# Substitutions in an antibody Fv against vacuolar ATP synthase subunit F

Target, microsporidian vacuolar ATP synthase subunit F: MDNRTRIGIIGDEETLTGFLIAGVENTHDNPNLIQVASATSEDDLRRAFYSLTSREDLAIVLVCDFAAEKLKDEIDTYKEIVPAILVIASKNKYT

Starting Fv: VH: QVQLVQSGAEVKKPGASVKVSCKAFGYTFTDYYMHWVRQAPGQGLEWVGWINPDSGGTNYAQKFQGRVTMTRDTSISTAYMELSRLRSDDTAVYYCARHDRDLGLLDIWGQGTMVTVSS VL: DIQMTQSPSSVSASVGDRVTIACRASESISHLLNWYQQRPGKAPQLLIYAAIVLASGVPSRFSGSGSGTDFTLTINSLQPEDFATYYCQQYRSNPWTFGGGTKLEIK

Predicted starting complex, target first:
Amino acid sequence: MDNRTRIGIIGDEETLTGFLIAGVENTHDNPNLIQVASATSEDDLRRAFYSLTSREDLAIVLVCDFAAEKLKDEIDTYKEIVPAILVIASKNKYT
Amino acid sequence: QVQLVQSGAEVKKPGASVKVSCKAFGYTFTDYYMHWVRQAPGQGLEWVGWINPDSGGTNYAQKFQGRVTMTRDTSISTAYMELSRLRSDDTAVYYCARHDRDLGLLDIWGQGTMVTVSS
Amino acid sequence: DIQMTQSPSSVSASVGDRVTIACRASESISHLLNWYQQRPGKAPQLLIYAAIVLASGVPSRFSGSGSGTDFTLTINSLQPEDFATYYCQQYRSNPWTFGGGTKLEIK
Repeated sequence: MDNRTRIGIIGDEETLTGFLIAGVENTHDNPNLIQVASATSEDDLRRAFYSLTSREDLAIVLVCDFAAEKLKDEIDTYKEIVPAILVIASKNKYT
Repeated sequence: QVQLVQSGAEVKKPGASVKVSCKAFGYTFTDYYMHWVRQAPGQGLEWVGWINPDSGGTNYAQKFQGRVTMTRDTSISTAYMELSRLRSDDTAVYYCARHDRDLGLLDIWGQGTMVTVSS
Repeated sequence: DIQMTQSPSSVSASVGDRVTIACRASESISHLLNWYQQRPGKAPQLLIYAAIVLASGVPSRFSGSGSGTDFTLTINSLQPEDFATYYCQQYRSNPWTFGGGTKLEIK
């Protein structure tokens, strides 16, 4: 039985800090908030996406727009209903 | 240190039942599902099912439905698997393995319990 | 049930070789695939999860690839301690199922 009570986030430091201040918890053993930057490699982004979308405790994975652009193929081919993927604007829109 | 310690080897006759225990150490027992996986001698791995130790809820592979019962005692952090109406092809090493719900995987395994079914 | 097919069933290789092990699912499992290593007489140990993500403490010479139905485990620069049997396992749906295993023998 799925009990998906958390969210995952792939985004820049300012975006993640905002969610942490708002009370979103980051799990220590397998972080659900993954910091990335415009310089983050496509391999690292793909591993972050696969890691979060494989989790059984996530209802939604939020992906900052700059990361989503590099993950377009992964997102376009993603066919699972849960966790849902939602692209969000980042606070840091520049490389 | 996180570990799973299983009960000792069992020798059973066809038609009997066996109950294997798996005691958890070093973590909060009710936070992680417990899976049972078996391996016949010289063969590959076969999933038997899981138990949620918090709720007691279970899910069994169809092959074992009606013959397997998984239970737990949260007061001693111990999971159990009972297999009834044993036959010779149930001879295997039975492993318990912890399911990290965050990872969706089996990260810690017990040492295995050999169950031998012979006349 | 989702059937998992591994190939080859066994392989012999030398220290330093690159070894590739294949796993095929009977229907799409997305990236919900684990790889386990089982040394003789020991319980399996998680090697890779989510098809491509190395478990904590696993050497970087191990890598996974694939999505959908076709998956690969690669060992770059084989070491003596890599002598083991390797299993893929899908966790997209119950029952969870394992591949038949690939035994890696070092020449």

The site comprised target R46, R47, Y50, S51, T53 and S54 in helical structure, and M1, N3, N30, R55, E56, D57, Y78, K79 and E80 in loops. All structures and outcomes here were predicted, and none was measured.

Binder residues carry VH or VL, with sequential numbering along each chain. Each candidate was made from and compared with the template, the best design so far. The starting Fv could not be placed reliably on the target.

## 1. VL A50L

VL A50, in CDR-L2, had no assignable contacts. The predicted effect of leucine was negative, and the starting Fv remained the template. The placement stayed uncertain, so no contact explained the result.

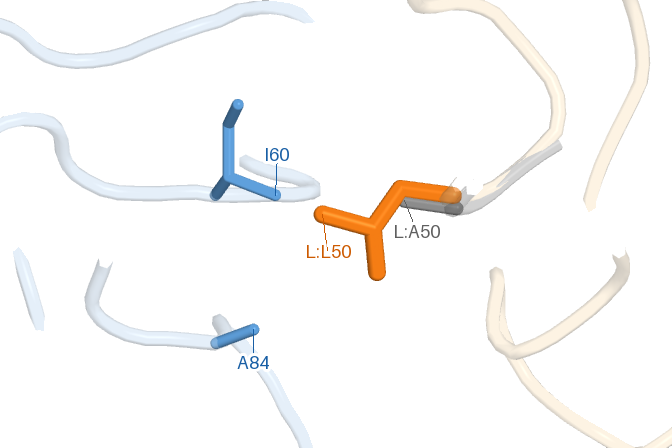
VL A50L near target I60 and A84, with the old binder laid onto the new pose (old side chain gray, new orange, target residues blue). Dashes in these pictures mark polar contacts in a single prediction; some don't hold up in repeat predictions, and the text doesn't count them.

## 2. VH R101Q + D102G

These charged CDR-H3 neighbours had no defined partners. With glutamine and glycine in their places, computed binding went up, and the candidate became the template.

A credible pose emerged, with hydrogen bonds from the VH Q101 backbone to the target E56 backbone and from the VH G102 backbone to target R55. Removing the aspartate may have eased the approach to acidic target E56 and D57, but neither substitution was tested alone.

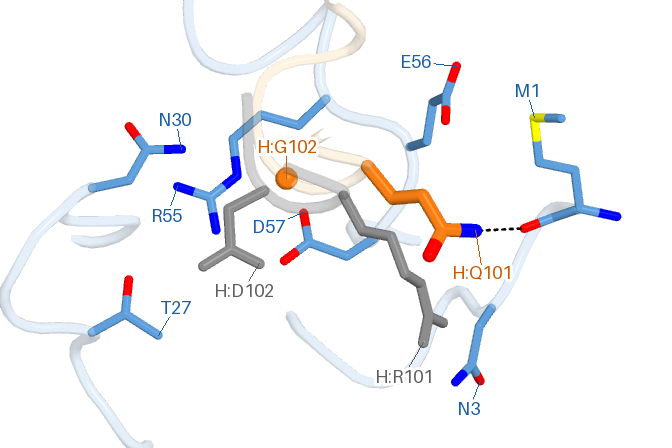
VH R101Q + D102G with target M1, N30, R55, E56 and D57.

## 3. VH Y33E + VL R92W

VH Y33 in CDR-H1 lay against target M1 and hydrogen-bonded to its backbone, while VL R92 in CDR-L3 formed a salt bridge with target E80. The candidate was disfavored by the calculation and dropped.

No reliable pose remained. Tryptophan cannot supply a salt bridge and glutamate offers methionine little nonpolar surface, so either could have contributed.

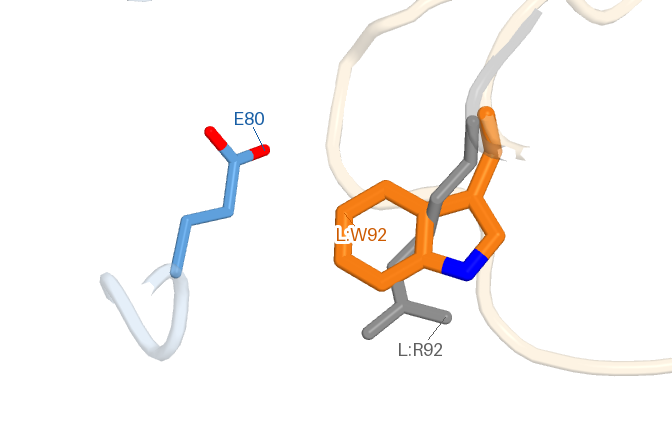
VL R92W beside target E80.

## 4. VL V53G + R92D

VL V53 in CDR-L2 rested on target R47, and VL R92 paired with target E80. Computed binding went down sharply, and the template was kept.

The Fv lost its defined placement. Glycine removed a packing side chain, and aspartate probably introduced repulsion with target E80.

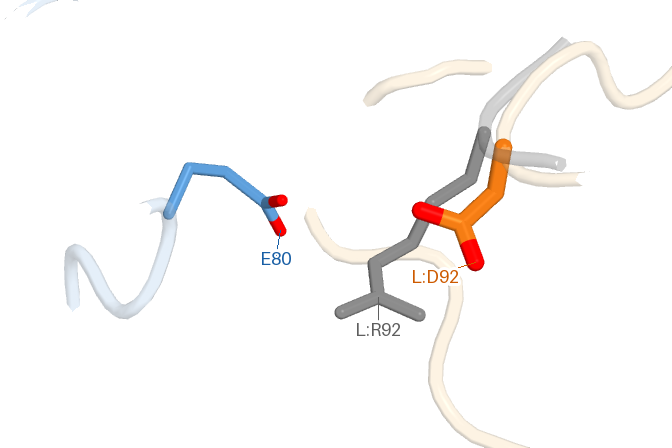
VL R92D laid onto the template pose, with target E80.

## 5. VH Y33K + VL A50F

VH Y33 contacted target M1, and the methyl group of VL A50 met target Y50. The predicted effect was strongly negative, so neither substitution was retained.

The complex could no longer be modelled with confidence. Phenylalanine may have crowded the target helix, although the lysine could also have been responsible.

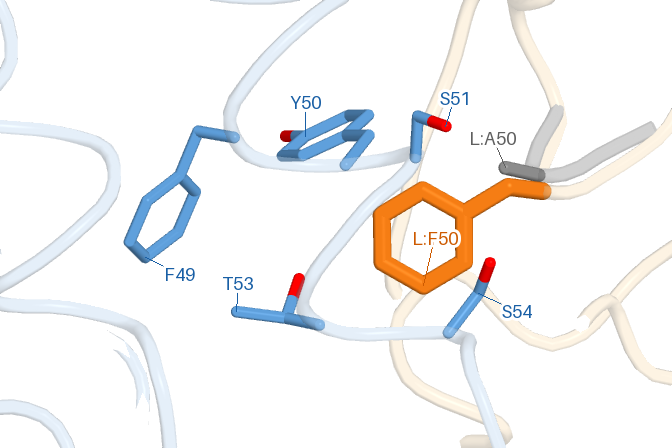
VL A50F laid onto the template pose, with target F49, Y50, S51, T53 and S54.

## 6. VH Y33F + G102L

VH Y33 hydrogen-bonded to the target M1 backbone, and VH G102 bonded through its own backbone to target R55. The calculation heavily disfavored this pair, leaving the template in place.

No dependable pose was found. Phenylalanine lacks the hydrogen-bonding hydroxyl, and leucine may have obstructed the close approach of CDR-H3.

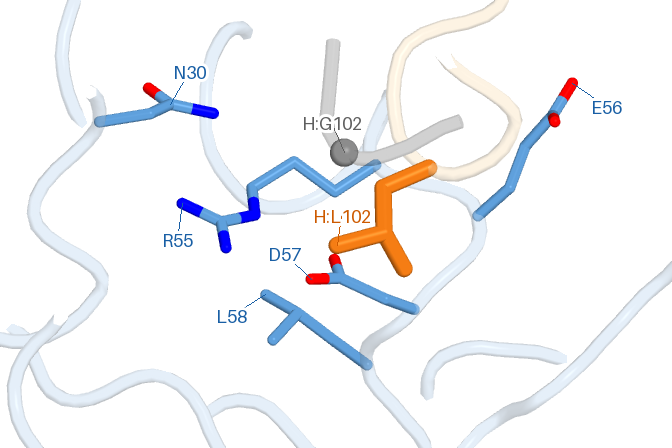
VH G102L laid onto the template pose, with target N30, R55, E56 and D57.

## 7. VL L32F + Y49L

VL L32 in CDR-L1 sat against target S54, while framework residue VL Y49 only grazed target S51. Computed binding was essentially unchanged, and the template stood.

VL F32 reached target S54 and E80, and VL L49 had no persistent partner. Elsewhere, VL Y91 settled against target S54, but VL S30 lost its hydrogen bond to target E80. The gains and losses may have cancelled.

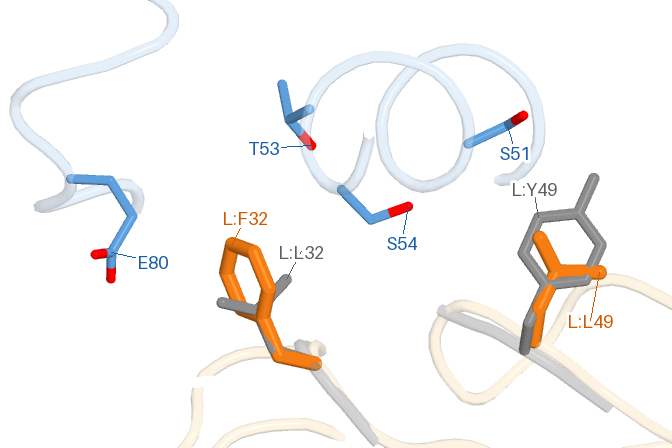
VL L32F + Y49L with target S51, T53, S54 and E80.

## 8. VL Y91K

VL Y91 in CDR-L3 made only marginal contact with target S54 and E56. With lysine there, the modelled interface improved greatly, and the substitution was carried forward.

VL K91 hydrogen-bonded to the target S54 backbone and formed a salt bridge with target E56, while VL L32 gained contact with target E80. A flexible, positively charged side chain probably suited the neighbouring carbonyl and carboxylate better than an aromatic ring did.

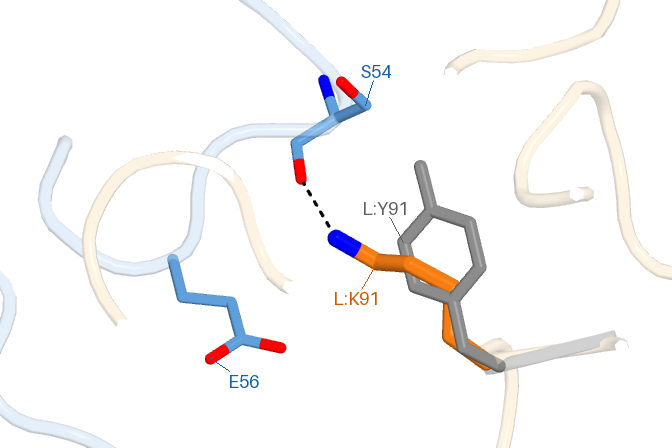
VL Y91K with target S54 and E56.

## 9. VH G102P + L103R

In CDR-H3, VH G102 now shared a backbone hydrogen bond with target E56, and VH L103 leaned on target N30. The predicted effect was positive, and both substitutions entered the template.

VH P102 kept the backbone bond and took up contact with target N30, whereas VH R103 only brushed target N30 and S54. Proline may have stiffened the loop in a suitable shape, though its contribution was not isolated.

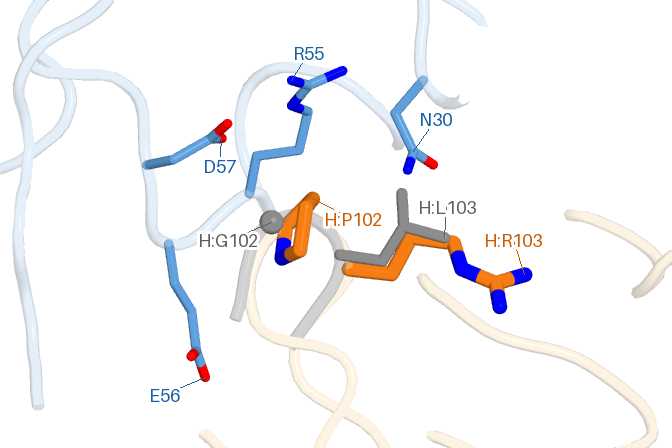
VH G102P + L103R with target N30, R55, E56 and D57.

## 10. VL I52D + W96D

VL I52 in CDR-L2 lay across target R46, R47 and Y50, and VL W96 in CDR-L3 scarcely reached target E56. The candidate was strongly disfavored by the calculation and discarded.

Its pose became uncertain. Despite the nearby arginines, VL D52 probably could not replace the nonpolar packing of isoleucine, and VL D96 may have repelled target E56.

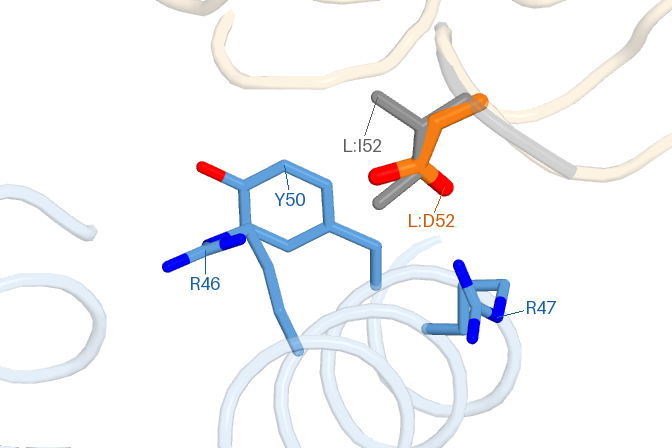
VL I52D laid onto the template pose, with target R46, R47 and Y50.

## 11. VL A50D + V53E

VL A50 and V53 touched target Y50 and R47, respectively. With both made acidic, computed binding went down steeply, and the template was retained.

No trustworthy placement survived. Burying a carboxylate against target Y50 may have been costly, but the two effects could not be separated.

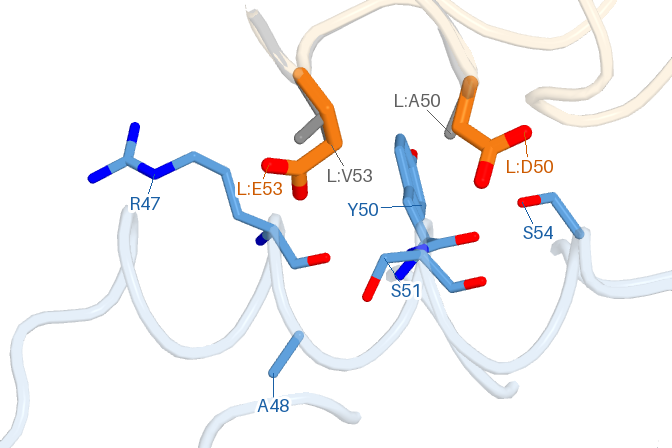
VL A50D + V53E laid onto the template pose, with target R47, Y50, S51 and S54.

## 12. VH H99N + VL A50V

VH H99 in CDR-H3 contacted target M1 and hydrogen-bonded to target E56, while VL A50 faced target Y50. The modelled interface deteriorated markedly, and the pair was set aside.

VL V50 still met target Y50, but VH N99 kept only a glancing contact with target E56. VH W50 and Q101 both let go of target M1. New contacts from VH Q101 to target E56 and VH R103 to target N30 apparently did not compensate.

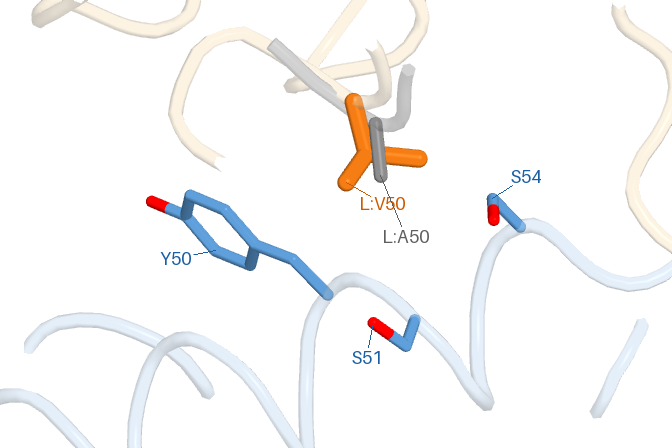
VL A50V with target Y50, S51 and S54.

## 13. VH Y33L

In this template, VH Y33 rested on target M1 without its earlier hydrogen bond. The predicted effect of leucine was neutral, and tyrosine was kept.

VH L33 hardly reached target M1, and VH W50 lost its contact there. This suggested that the packing of these two rings on the methionine was dispensable.

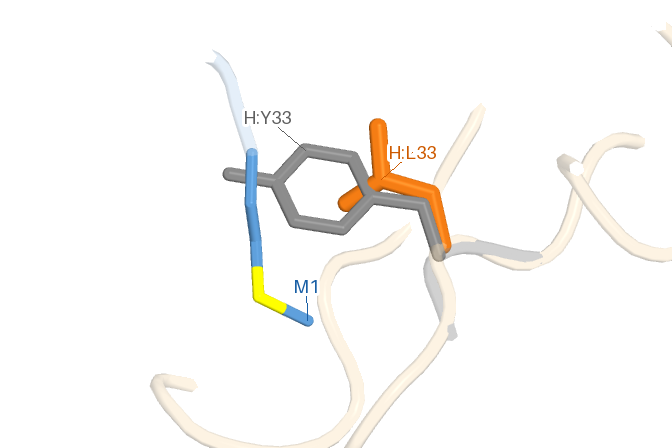
VH Y33L beside target M1.

## 14. VH G104N + VL H31Y

VH G104 in CDR-H3 skimmed target E56. VL H31 in CDR-L1 nestled against target Y50 and Y78, hydrogen-bonding to target T53 and the Y50 backbone. Computed binding went down substantially, so the template stayed.

VL Y31 kept the bond to target T53 and reached S54, but lost Y78 and the backbone bond. VH N104 gained a hydrogen bond to target E56 as VH H99 lost its own, and VH Q101 lost its bond to target M1. The larger side chains may have displaced better interactions than they added.

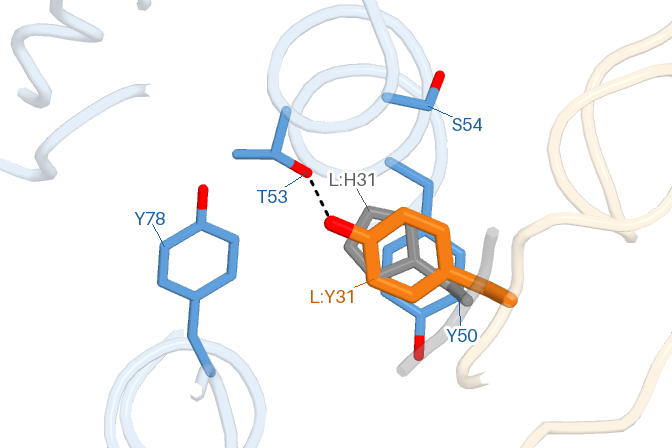
VL H31Y with target Y50, T53, S54 and Y78.

## 15. VL H31N + I52L

VL H31 bridged target Y50, T53 and Y78, and VL I52 covered target R46, R47 and Y50. The calculation disfavored the candidate by a wide margin, and it was not kept.

VL L52 had the same partners, and VL N31 preserved the hydrogen bonds but missed target Y78. Contacts from VL L32, VL V53 and VH Q101 to target E80, R47 and M1, respectively, also disappeared. Exact shape therefore seemed to matter at one or both positions.

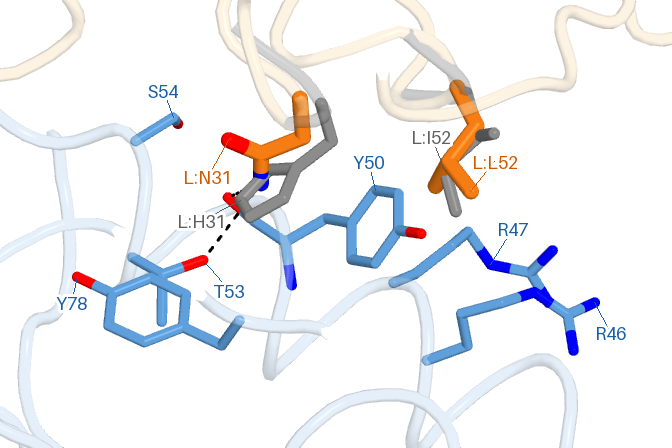
VL H31N + I52L with target R46, R47, Y50, T53 and Y78.

## 16. VL I29N + V53E

VL I29 in CDR-L1 had slight contact with target E80, and VL V53 lay against target R47. The predicted effect was large and negative, leaving the template unchanged.

VL E53 formed a salt bridge with target R47, and the VL I52 backbone gained a hydrogen bond there, while VH Q101 lost its bond to target M1. These contacts did not readily explain so large a drop. VL I29 may have supported its loop from within.

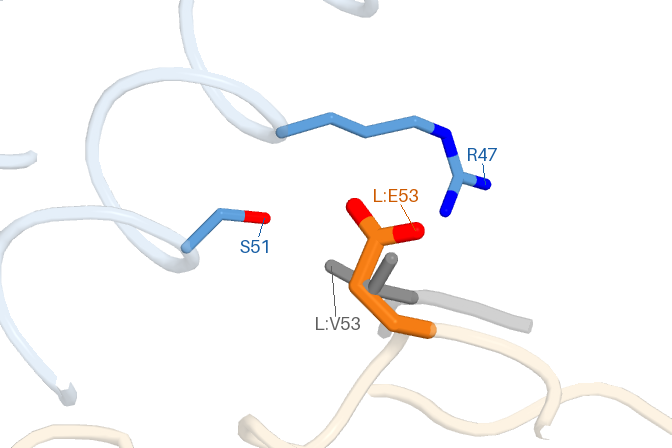
VL V53E with target R47 and S51.

## What the predictions favored

The best design was candidate 9, carrying VH R101Q + D102P + L103R and VL Y91K: VH: QVQLVQSGAEVKKPGASVKVSCKAFGYTFTDYYMHWVRQAPGQGLEWVGWINPDSGGTNYAQKFQGRVTMTRDTSISTAYMELSRLRSDDTAVYYCARHDQPRGLLDIWGQGTMVTVSS VL: DIQMTQSPSSVSASVGDRVTIACRASESISHLLNWYQQRPGKAPQLLIYAAIVLASGVPSRFSGSGSGTDFTLTINSLQPEDFATYYCQQKRSNPWTFGGGTKLEIK

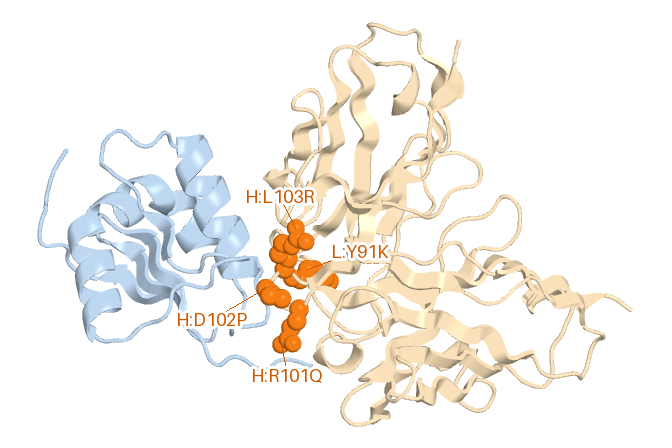
The final complex, with the target pale blue, the binder pale orange and side chains that differ from the start as orange spheres.

Its computed binding was far better than that of the starting Fv, and its interface was confidently modelled.

Around target S54 and E56, the predictions favored lysine at VL 91, the only gain traced to a single substitution. Its bond to the target S54 backbone persisted in the final model, although the salt bridge did not. Nearby, they favored VH H99 bonding to target E56, VH Q101 bonding to target M1, and a compact VH P102 close to target N30 and the E56 backbone.

Along the target helix, the preferred arrangement was a small VL A50, branched nonpolar VL I52 and V53, and VL H31 for combined ring packing and hydrogen bonding. Target E80 was met by positive VL R92, the hydroxyl of VL S30 and nonpolar VL L32. VH 33, VL 32 and VL 49 tolerated some hydrophobic exchange.

Mostly on the evidence of paired substitutions, the predictions argued against enlarging VL A50, replacing VH H99, VL H31 or VL R92, and putting acidic residues into CDR-L2 or CDR-L3, even beside a target arginine.